# Fitting a nanobody to a strand and a helix

How can a binder satisfy an open strand, greasy side chains and acidic groups all at once? A strand offers backbone hydrogen bonds, leucines favor nonpolar company, and carboxylates need water or a polar partner. This site, on an anti-sigma factor antagonist from Mycobacteriaceae, presents all three along an N-terminal strand and a nearby helix.

Target sequence: MNLILDLDATARSATLRIDGDLDFATTRELTATVTELLRDQPALRHLHLDFADLTFCDSVGLSGLLLVRRRTARVGIQLHLANRPGHLERILDVTGILEHLTSRPEVTTRRGPGQADEGTG

Starting nanobody sequence: QVQLVESGGGSVQAGGSLRLSCAASGNTFSIKIMGWFRQAPGKEREGVAALNTDINLKYYADSVKGRFTVSLDNAKNTVYLQMNSLKPEDTALYYCAARGKSSLRGLLDPGEYDYWGQGTQVTVSA

Predicted complex (target, then binder):
Amino acid sequence: MNLILDLDATARSATLRIDGDLDFATTRELTATVTELLRDQPALRHLHLDFADLTFCDSVGLSGLLLVRRRTARVGIQLHLANRPGHLERILDVTGILEHLTSRPEVTTRRGPGQADEGTG
Amino acid sequence: QVQLVESGGGSVQAGGSLRLSCAASGNTFSIKIMGWFRQAPGKEREGVAALNTDINLKYYADSVKGRFTVSLDNAKNTVYLQMNSLKPEDTALYYCAARGKSSLRGLLDPGEYDYWGQGTQVTVSA
Repeated sequence: MNLILDLDATARSATLRIDGDLDFATTRELTATVTELLRDQPALRHLHLDFADLTFCDSVGLSGLLLVRRRTARVGIQLHLANRPGHLERILDVTGILEHLTSRPEVTTRRGPGQADEGTG
Repeated sequence: QVQLVESGGGSVQAGGSLRLSCAASGNTFSIKIMGWFRQAPGKEREGVAALNTDINLKYYADSVKGRFTVSLDNAKNTVYLQMNSLKPEDTALYYCAARGKSSLRGLLDPGEYDYWGQGTQVTVSA
């Protein structure tokens, strides 16, 4: 797997183009890159994963995308999944995780146990 | 201690192609990032491309995106810069550089690199 990084400081965005397979053998390269990128680019607000050249994705690859989502959300960075090929679209549709992966990072909902917890029972 | 030797420079007409090579020797296991830099007469040295060998990450200056490609042959400890669609503005002395830190900060900053080659000249005529 090859990763090609593009940084746009004006847009506060980074794009990682993924060329090849995202699977057990390669997912760590993606997750390690994201960890380094978030550490080294603190002004970042958007991360785009570009799947135009993605050839294969397995369950380990999906777990890697979930980890990327968790890492970006923790620091308030919006994750975007661009140029998804049909095989990835089907996996994301069947698993139902696309909306989660691309949702806005947000403050957790209130769970106030003792206040007028809005309908908690 | 790492030694870097560039080769493959030369003269071409605009629109032409060249492939530069950078052979690394010595303690090559300490290298995490290889970079290509260039310096035109009277100008500051500028970053062209970088490759993080551990995570297979590539990064390019805006001026060369889509025209230049960096690659690695691990068996030969050699990094290549394939330069296509060359322009007169690409005329410069091209340097290979290496560093032991894997940080993604300053990938095109010459001050972040520990080892340097002697350079190879690229001349692109109109």

Numbering runs sequentially along each chain, without an antibody scheme. All structures and binding effects here are computed, not measured.

At the outset, the nanobody's CDR2 loop pairs with the target strand while CDR3 rests against the helix. Each mutant is made from, and compared with, the best design so far, called the incumbent.

## Asp54Asn + Arg105Leu

Q: Binder Asp54, in CDR2, has no steady target contact, while Arg105, in CDR3, lies against target Asp40. How does Asp54Asn + Arg105Leu look for binding?

A: Poor; predicted binding deteriorates, and the incumbent stays. Asn54 makes no steady contact either, and Leu105 still meets target Asp40. Losing a positive charge beside that carboxylate may be the cost, though either change could contribute.

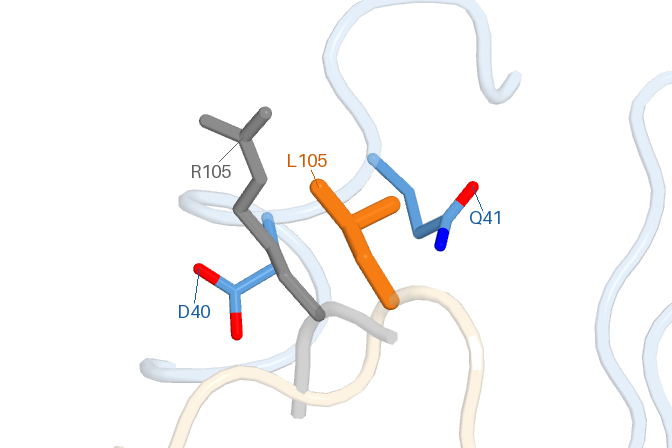
Arg105Leu near target Asp40 and Gln41, with the old side chain gray, the new one orange and target residues blue. Throughout, dashed lines are the polar contacts of just the one model drawn; some don't hold up in repeat predictions, and the text doesn't count them.

## Leu57Tyr + Arg105Val

Q: In CDR2, binder Leu57 nestles against target Leu3 and Leu5, and Arg105 borders target Asp40. Does Leu57Tyr + Arg105Val help or hurt?

A: It hurts predicted binding badly and is discarded. The mutant cannot be placed reliably, so its contacts are unknown. Tyrosine may crowd the target's leucines, and valine offers the acid no charge partner.

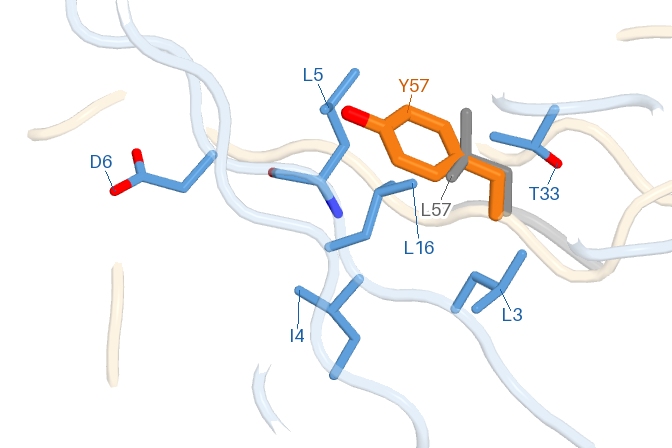
Leu57Tyr overlaid on the incumbent's pose, near target Leu3, Leu5, Leu16 and Thr33.

## Ser103Leu + Arg105Glu

Q: Binder Ser103, in CDR3, hydrogen-bonds to target Asp40, which Arg105 also touches. Does Ser103Leu + Arg105Glu weaken binding?

A: Yes, severely in the prediction, so the incumbent holds. No trustworthy arrangement emerges. Removing a hydroxyl and adding negative charge plausibly both suit this acidic patch poorly.

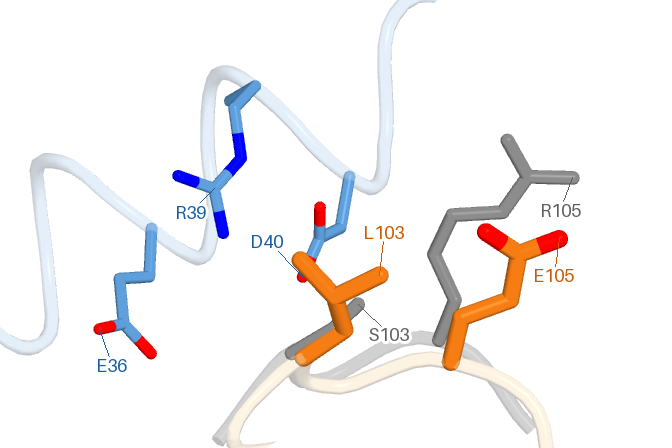
Ser103Leu and Arg105Glu beside target Glu36, Arg39 and Asp40.

## Tyr59Leu + Arg105His

Q: Binder Tyr59, in CDR2, covers target Leu5 and Leu7, while Arg105 leans on target Asp40. In which direction does Tyr59Leu + Arg105His push binding?

A: Downward, as modelled, and the mutant is dropped. Leu59 reaches only target Leu5, and His105 merely grazes target Asp40. Binder Leu57 picks up target Thr33, but this apparently cannot make up for two shorter side chains.

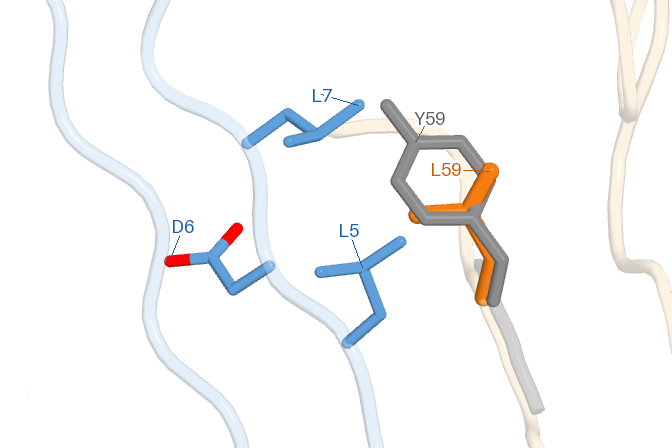
Tyr59Leu beside target Leu5, Asp6 and Leu7.

## Ser30Ile

Q: Binder Ser30, in CDR1, has no steady contact with the target. Is Ser30Ile likely to be harmful to binding?

A: No, it is predicted to be about neutral, and the incumbent remains. Ile30 is also out of contact, which probably explains the indifference. Binder Arg105 gains a hydrogen bond to the backbone of target Asp40, without evident benefit.

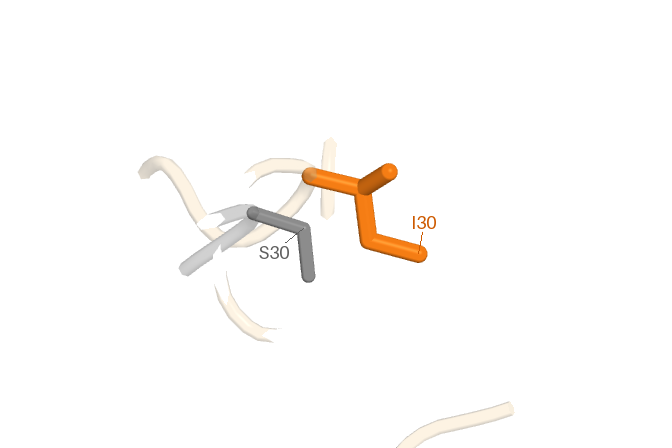
Ser30Ile, with no target residue close enough to draw.

## Lys58Met + Gly106Asn

Q: Binder Lys58, in CDR2, forms backbone hydrogen bonds with target Leu3 and Leu5 and touches target Ile4. Gly106, in CDR3, has no steady contact. What happens to binding when the nanobody carries Lys58Met + Gly106Asn?

A: Predicted binding improves, and this mutant becomes the incumbent. Met58 keeps the backbone pairing and lies against target Asn2, while Asn106 stays out of contact. Binder Leu57 trades target Leu3 for Thr33, and Arg105 hydrogen-bonds to the backbone of target Asp40. An uncharged chain may sit more comfortably on the strand, or Asn106 may reshape CDR3; the two effects cannot be separated.

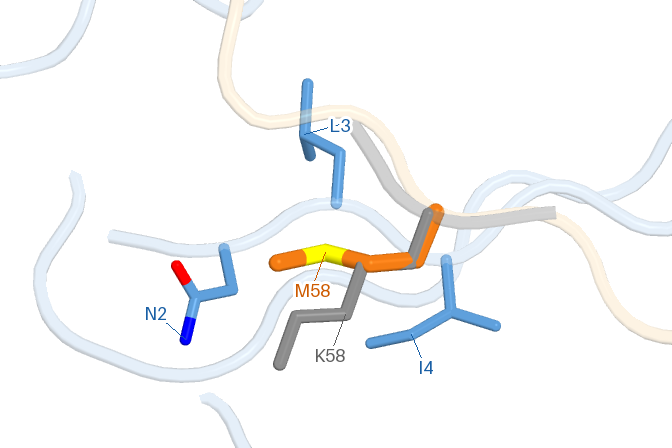
Lys58Met alongside target Asn2, Leu3 and Ile4.

## Ser102Asp + Leu104Met

Q: In CDR3, binder Ser102 brushes target Glu36 and Asp40. Leu104 fits against target Glu36, Leu37 and Asp40, and its backbone hydrogen-bonds to target Asp40 and Gln41. How does Ser102Asp + Leu104Met look for binding?

A: Very poor; computed binding falls sharply, and neither change is kept. Met104 additionally reaches target Thr33, which binder Leu57 gives up, but loses the bond to target Gln41. Asp102 sits close to target Glu36, making charge repulsion a likely contributor.

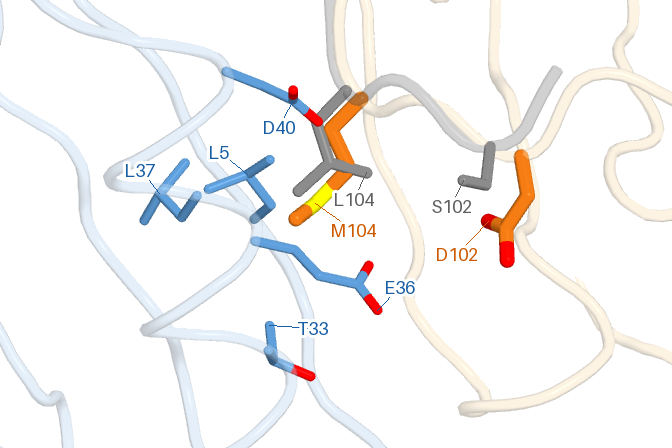
Ser102Asp and Leu104Met near target Thr33, Glu36, Leu37 and Asp40.

## Leu57Asp + Ser103Glu

Q: Binder Leu57 now touches target Leu5 and Thr33, and Ser103 only skims target Asp40. Does Leu57Asp + Ser103Glu help or hurt?

A: It is expected to hurt greatly, leaving the incumbent in place. No dependable complex is found. One carboxylate would face nonpolar surface and the other an acid, so both are plausible liabilities.

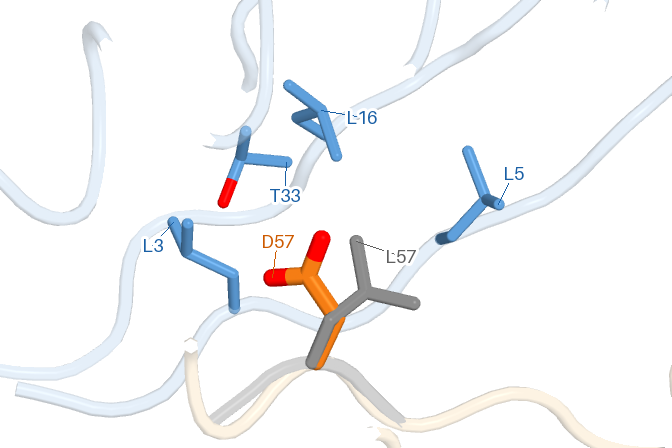
Leu57Asp overlaid on the incumbent's pose, near target Leu3, Leu5, Leu16 and Thr33.

## Asn56Ile + Met58Gln

Q: In CDR2, binder Asn56 pairs with the backbone of target Leu3 and now hydrogen-bonds to target Glu29. Met58 continues the pairing and touches target Asn2. Does Asn56Ile + Met58Gln weaken binding?

A: Yes, in the prediction it does, and the mutant is set aside. Gln58 preserves its backbone bonds and shifts onto target Ile4. Ile56 loses both hydrogen bonds and only grazes target Met1, Asn2 and Leu3, making it the likelier cause.

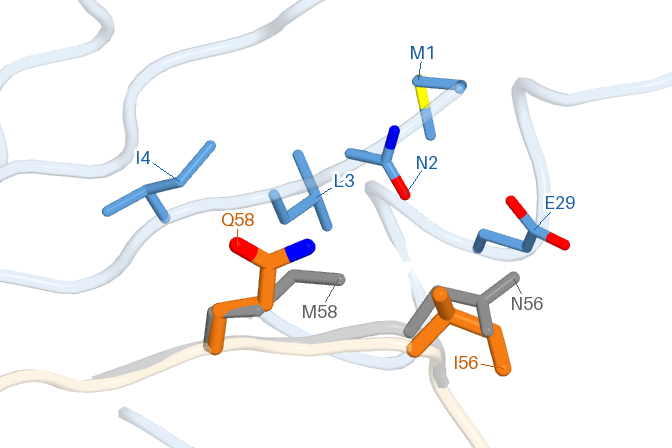
Asn56Ile and Met58Gln near target Met1, Asn2, Leu3, Ile4 and Glu29.

## Asn56Tyr + Leu57Tyr

Q: Binder Asn56 links target Leu3 and Glu29, while Leu57 sits between target Leu5 and Thr33. In which direction does Asn56Tyr + Leu57Tyr push binding?

A: Steeply downward, by prediction, so the incumbent survives. The mutant's position on the target is uncertain. Adjacent aromatic rings may be too bulky where strand and helix meet.

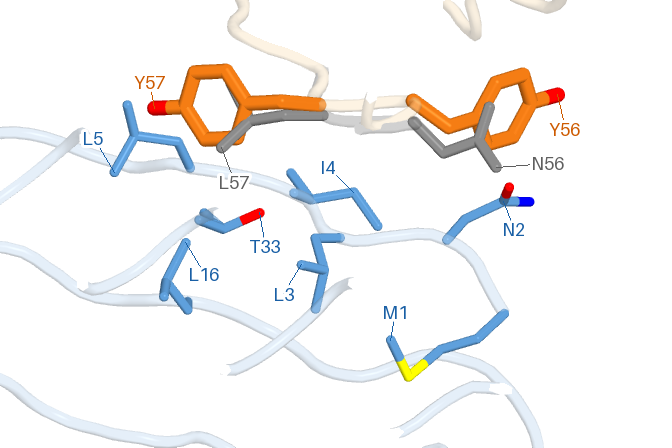
Asn56Tyr and Leu57Tyr overlaid on the incumbent's pose, near target Met1, Leu3, Leu5 and Thr33.

## Asn56Arg + Leu104Tyr

Q: Binder Asn56 bonds to target Leu3 and Glu29, and Leu104 rests on target Glu36, Leu37 and Asp40. Is Asn56Arg + Leu104Tyr likely to be harmful to binding?

A: Yes, it is predicted to be harmful and is not adopted. Arg56 keeps the backbone pairing but, despite its charge, misses target Glu29. Tyr104 retains its backbone bonds and adds a hydrogen bond to target Glu36, yet no longer nestles against target Asp40. The losses seem to outweigh the new bond.

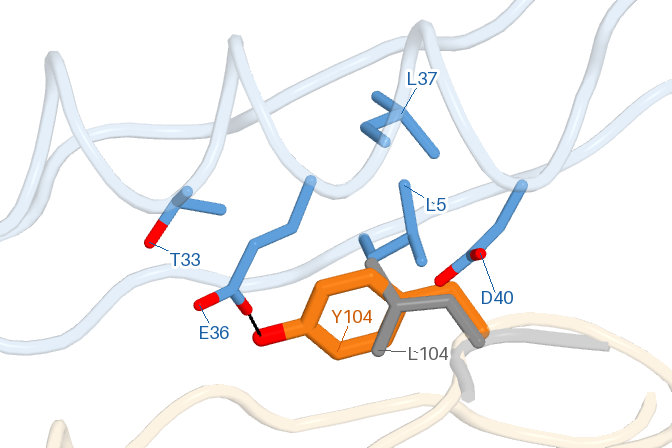
Leu104Tyr among target Leu5, Thr33, Glu36, Leu37 and Asp40.

## Ile55Asp

Q: Binder Ile55, in CDR2, rests against Thr33 on the target helix. What happens to binding when the nanobody carries Ile55Asp?

A: Predicted binding improves, giving a new incumbent. Asp55 forms a salt bridge with target Arg28, although it also approaches the like charge of target Glu36. Binder Leu57 regains target Leu3. The bridge and restored packing may together outweigh the repulsion.

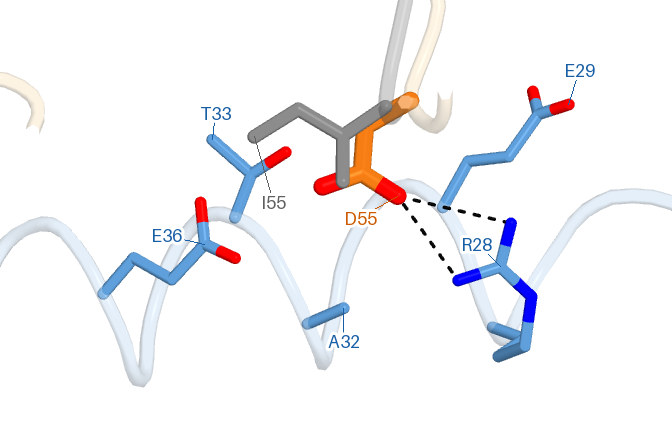
Ile55Asp near target Arg28, Glu29, Ala32, Thr33 and Glu36.

## Asn56Thr

Q: Binder Asn56 still bonds to the backbone of target Leu3 and to target Glu29. How does Asn56Thr look for binding?

A: Very poor; modelled binding drops heavily, and asparagine stays. Thr56 maintains the backbone pairing but loses target Glu29, a partner that the isoleucine and arginine also missed. This lone change suggests that the amide's reach matters, though the contacts do not fully explain so large a fall.

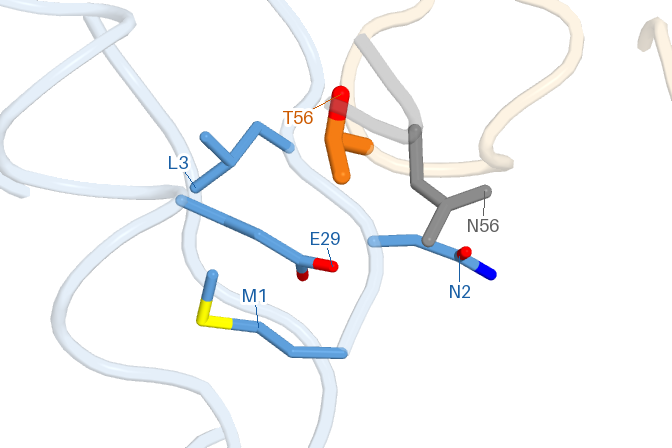
Asn56Thr beside target Met1, Asn2, Leu3 and Glu29.

## Tyr59Val

Q: The ring of binder Tyr59 spans target Leu5 and Leu7. Does Tyr59Val help or hurt?

A: It hurts predicted binding considerably, so tyrosine is retained. Val59 scarcely reaches target Leu5, and binder Asn56 loses its bond to target Glu29. As with leucine here, a smaller side chain seems unable to cover both target leucines.

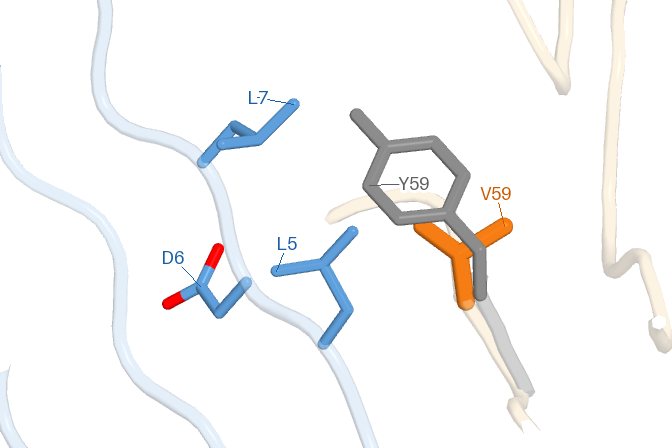
Tyr59Val beside target Leu5, Asp6 and Leu7.

## Thr53Ile + Asp55Leu

Q: Binder Thr53, in CDR2, has no steady target contact, while Asp55 bridges to target Arg28 and lies near target Glu36. Does Thr53Ile + Asp55Leu weaken binding?

A: No, it strengthens predicted binding, and the mutant takes over as incumbent. Leu55 settles onto target Ala32 and Thr33, while Ile53 has no steady contact. Broader packing than Ile55 offered, without aspartate's repulsion, may more than repay the lost salt bridge. An indirect contribution from Ile53 remains possible.

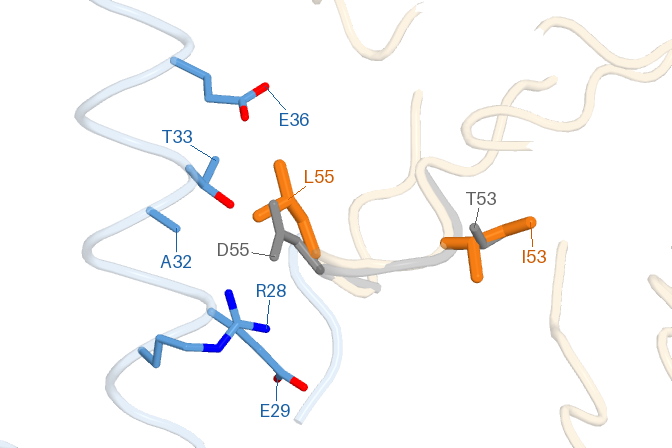
Thr53Ile and Asp55Leu, with target Arg28, Glu29, Ala32, Thr33 and Glu36.

## The resulting design

The best design carries Thr53Ile + Ile55Leu + Lys58Met + Gly106Asn relative to the start. Its predicted binding is far better, and its interface is modelled with confidence.

Final sequence: QVQLVESGGGSVQAGGSLRLSCAASGNTFSIKIMGWFRQAPGKEREGVAALNIDLNLMYYADSVKGRFTVSLDNAKNTVYLQMNSLKPEDTALYYCAARGKSSLRNLLDPGEYDYWGQGTQVTVSA

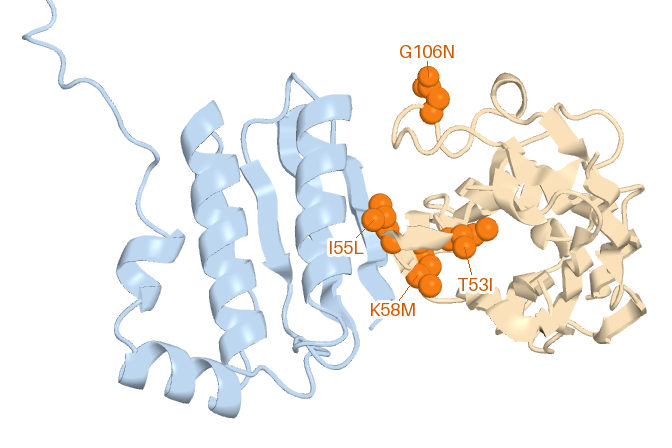
The whole final complex, with the target pale blue, the binder pale orange and side chains that differ from the start as orange spheres.

## What this target wants

The predictions favor a CDR2 that pairs with the target strand, through binder positions 56 and 58, at target Leu3 and Leu5. They prefer asparagine's amide at 56 for target Glu29, a leucine-sized nonpolar group at 57, and tyrosine's broad ring at 59 for target Leu5 and Leu7. Methionine at 58 and leucine at 55 belong to the best combination, though each arrived with a second change. Aspartate also outperforms isoleucine at 55, so that position accepts more than one chemistry.

In the framework, binder Tyr60 touches target Ile4, and Lys65 forms a salt bridge with target Asp6, which also lies near binder Asp62. These positions remain untested.

In CDR3, the predictions favor keeping Leu104 against target Glu36 and Leu37, and the long, positive Arg105 beside target Asp40. They disfavor replacing binder Asn56 or shrinking Tyr59. On the weaker evidence of paired changes, they also disfavor bulk or charge at 57, and acids at 102, 103 or 105, facing the acidic end of the target helix.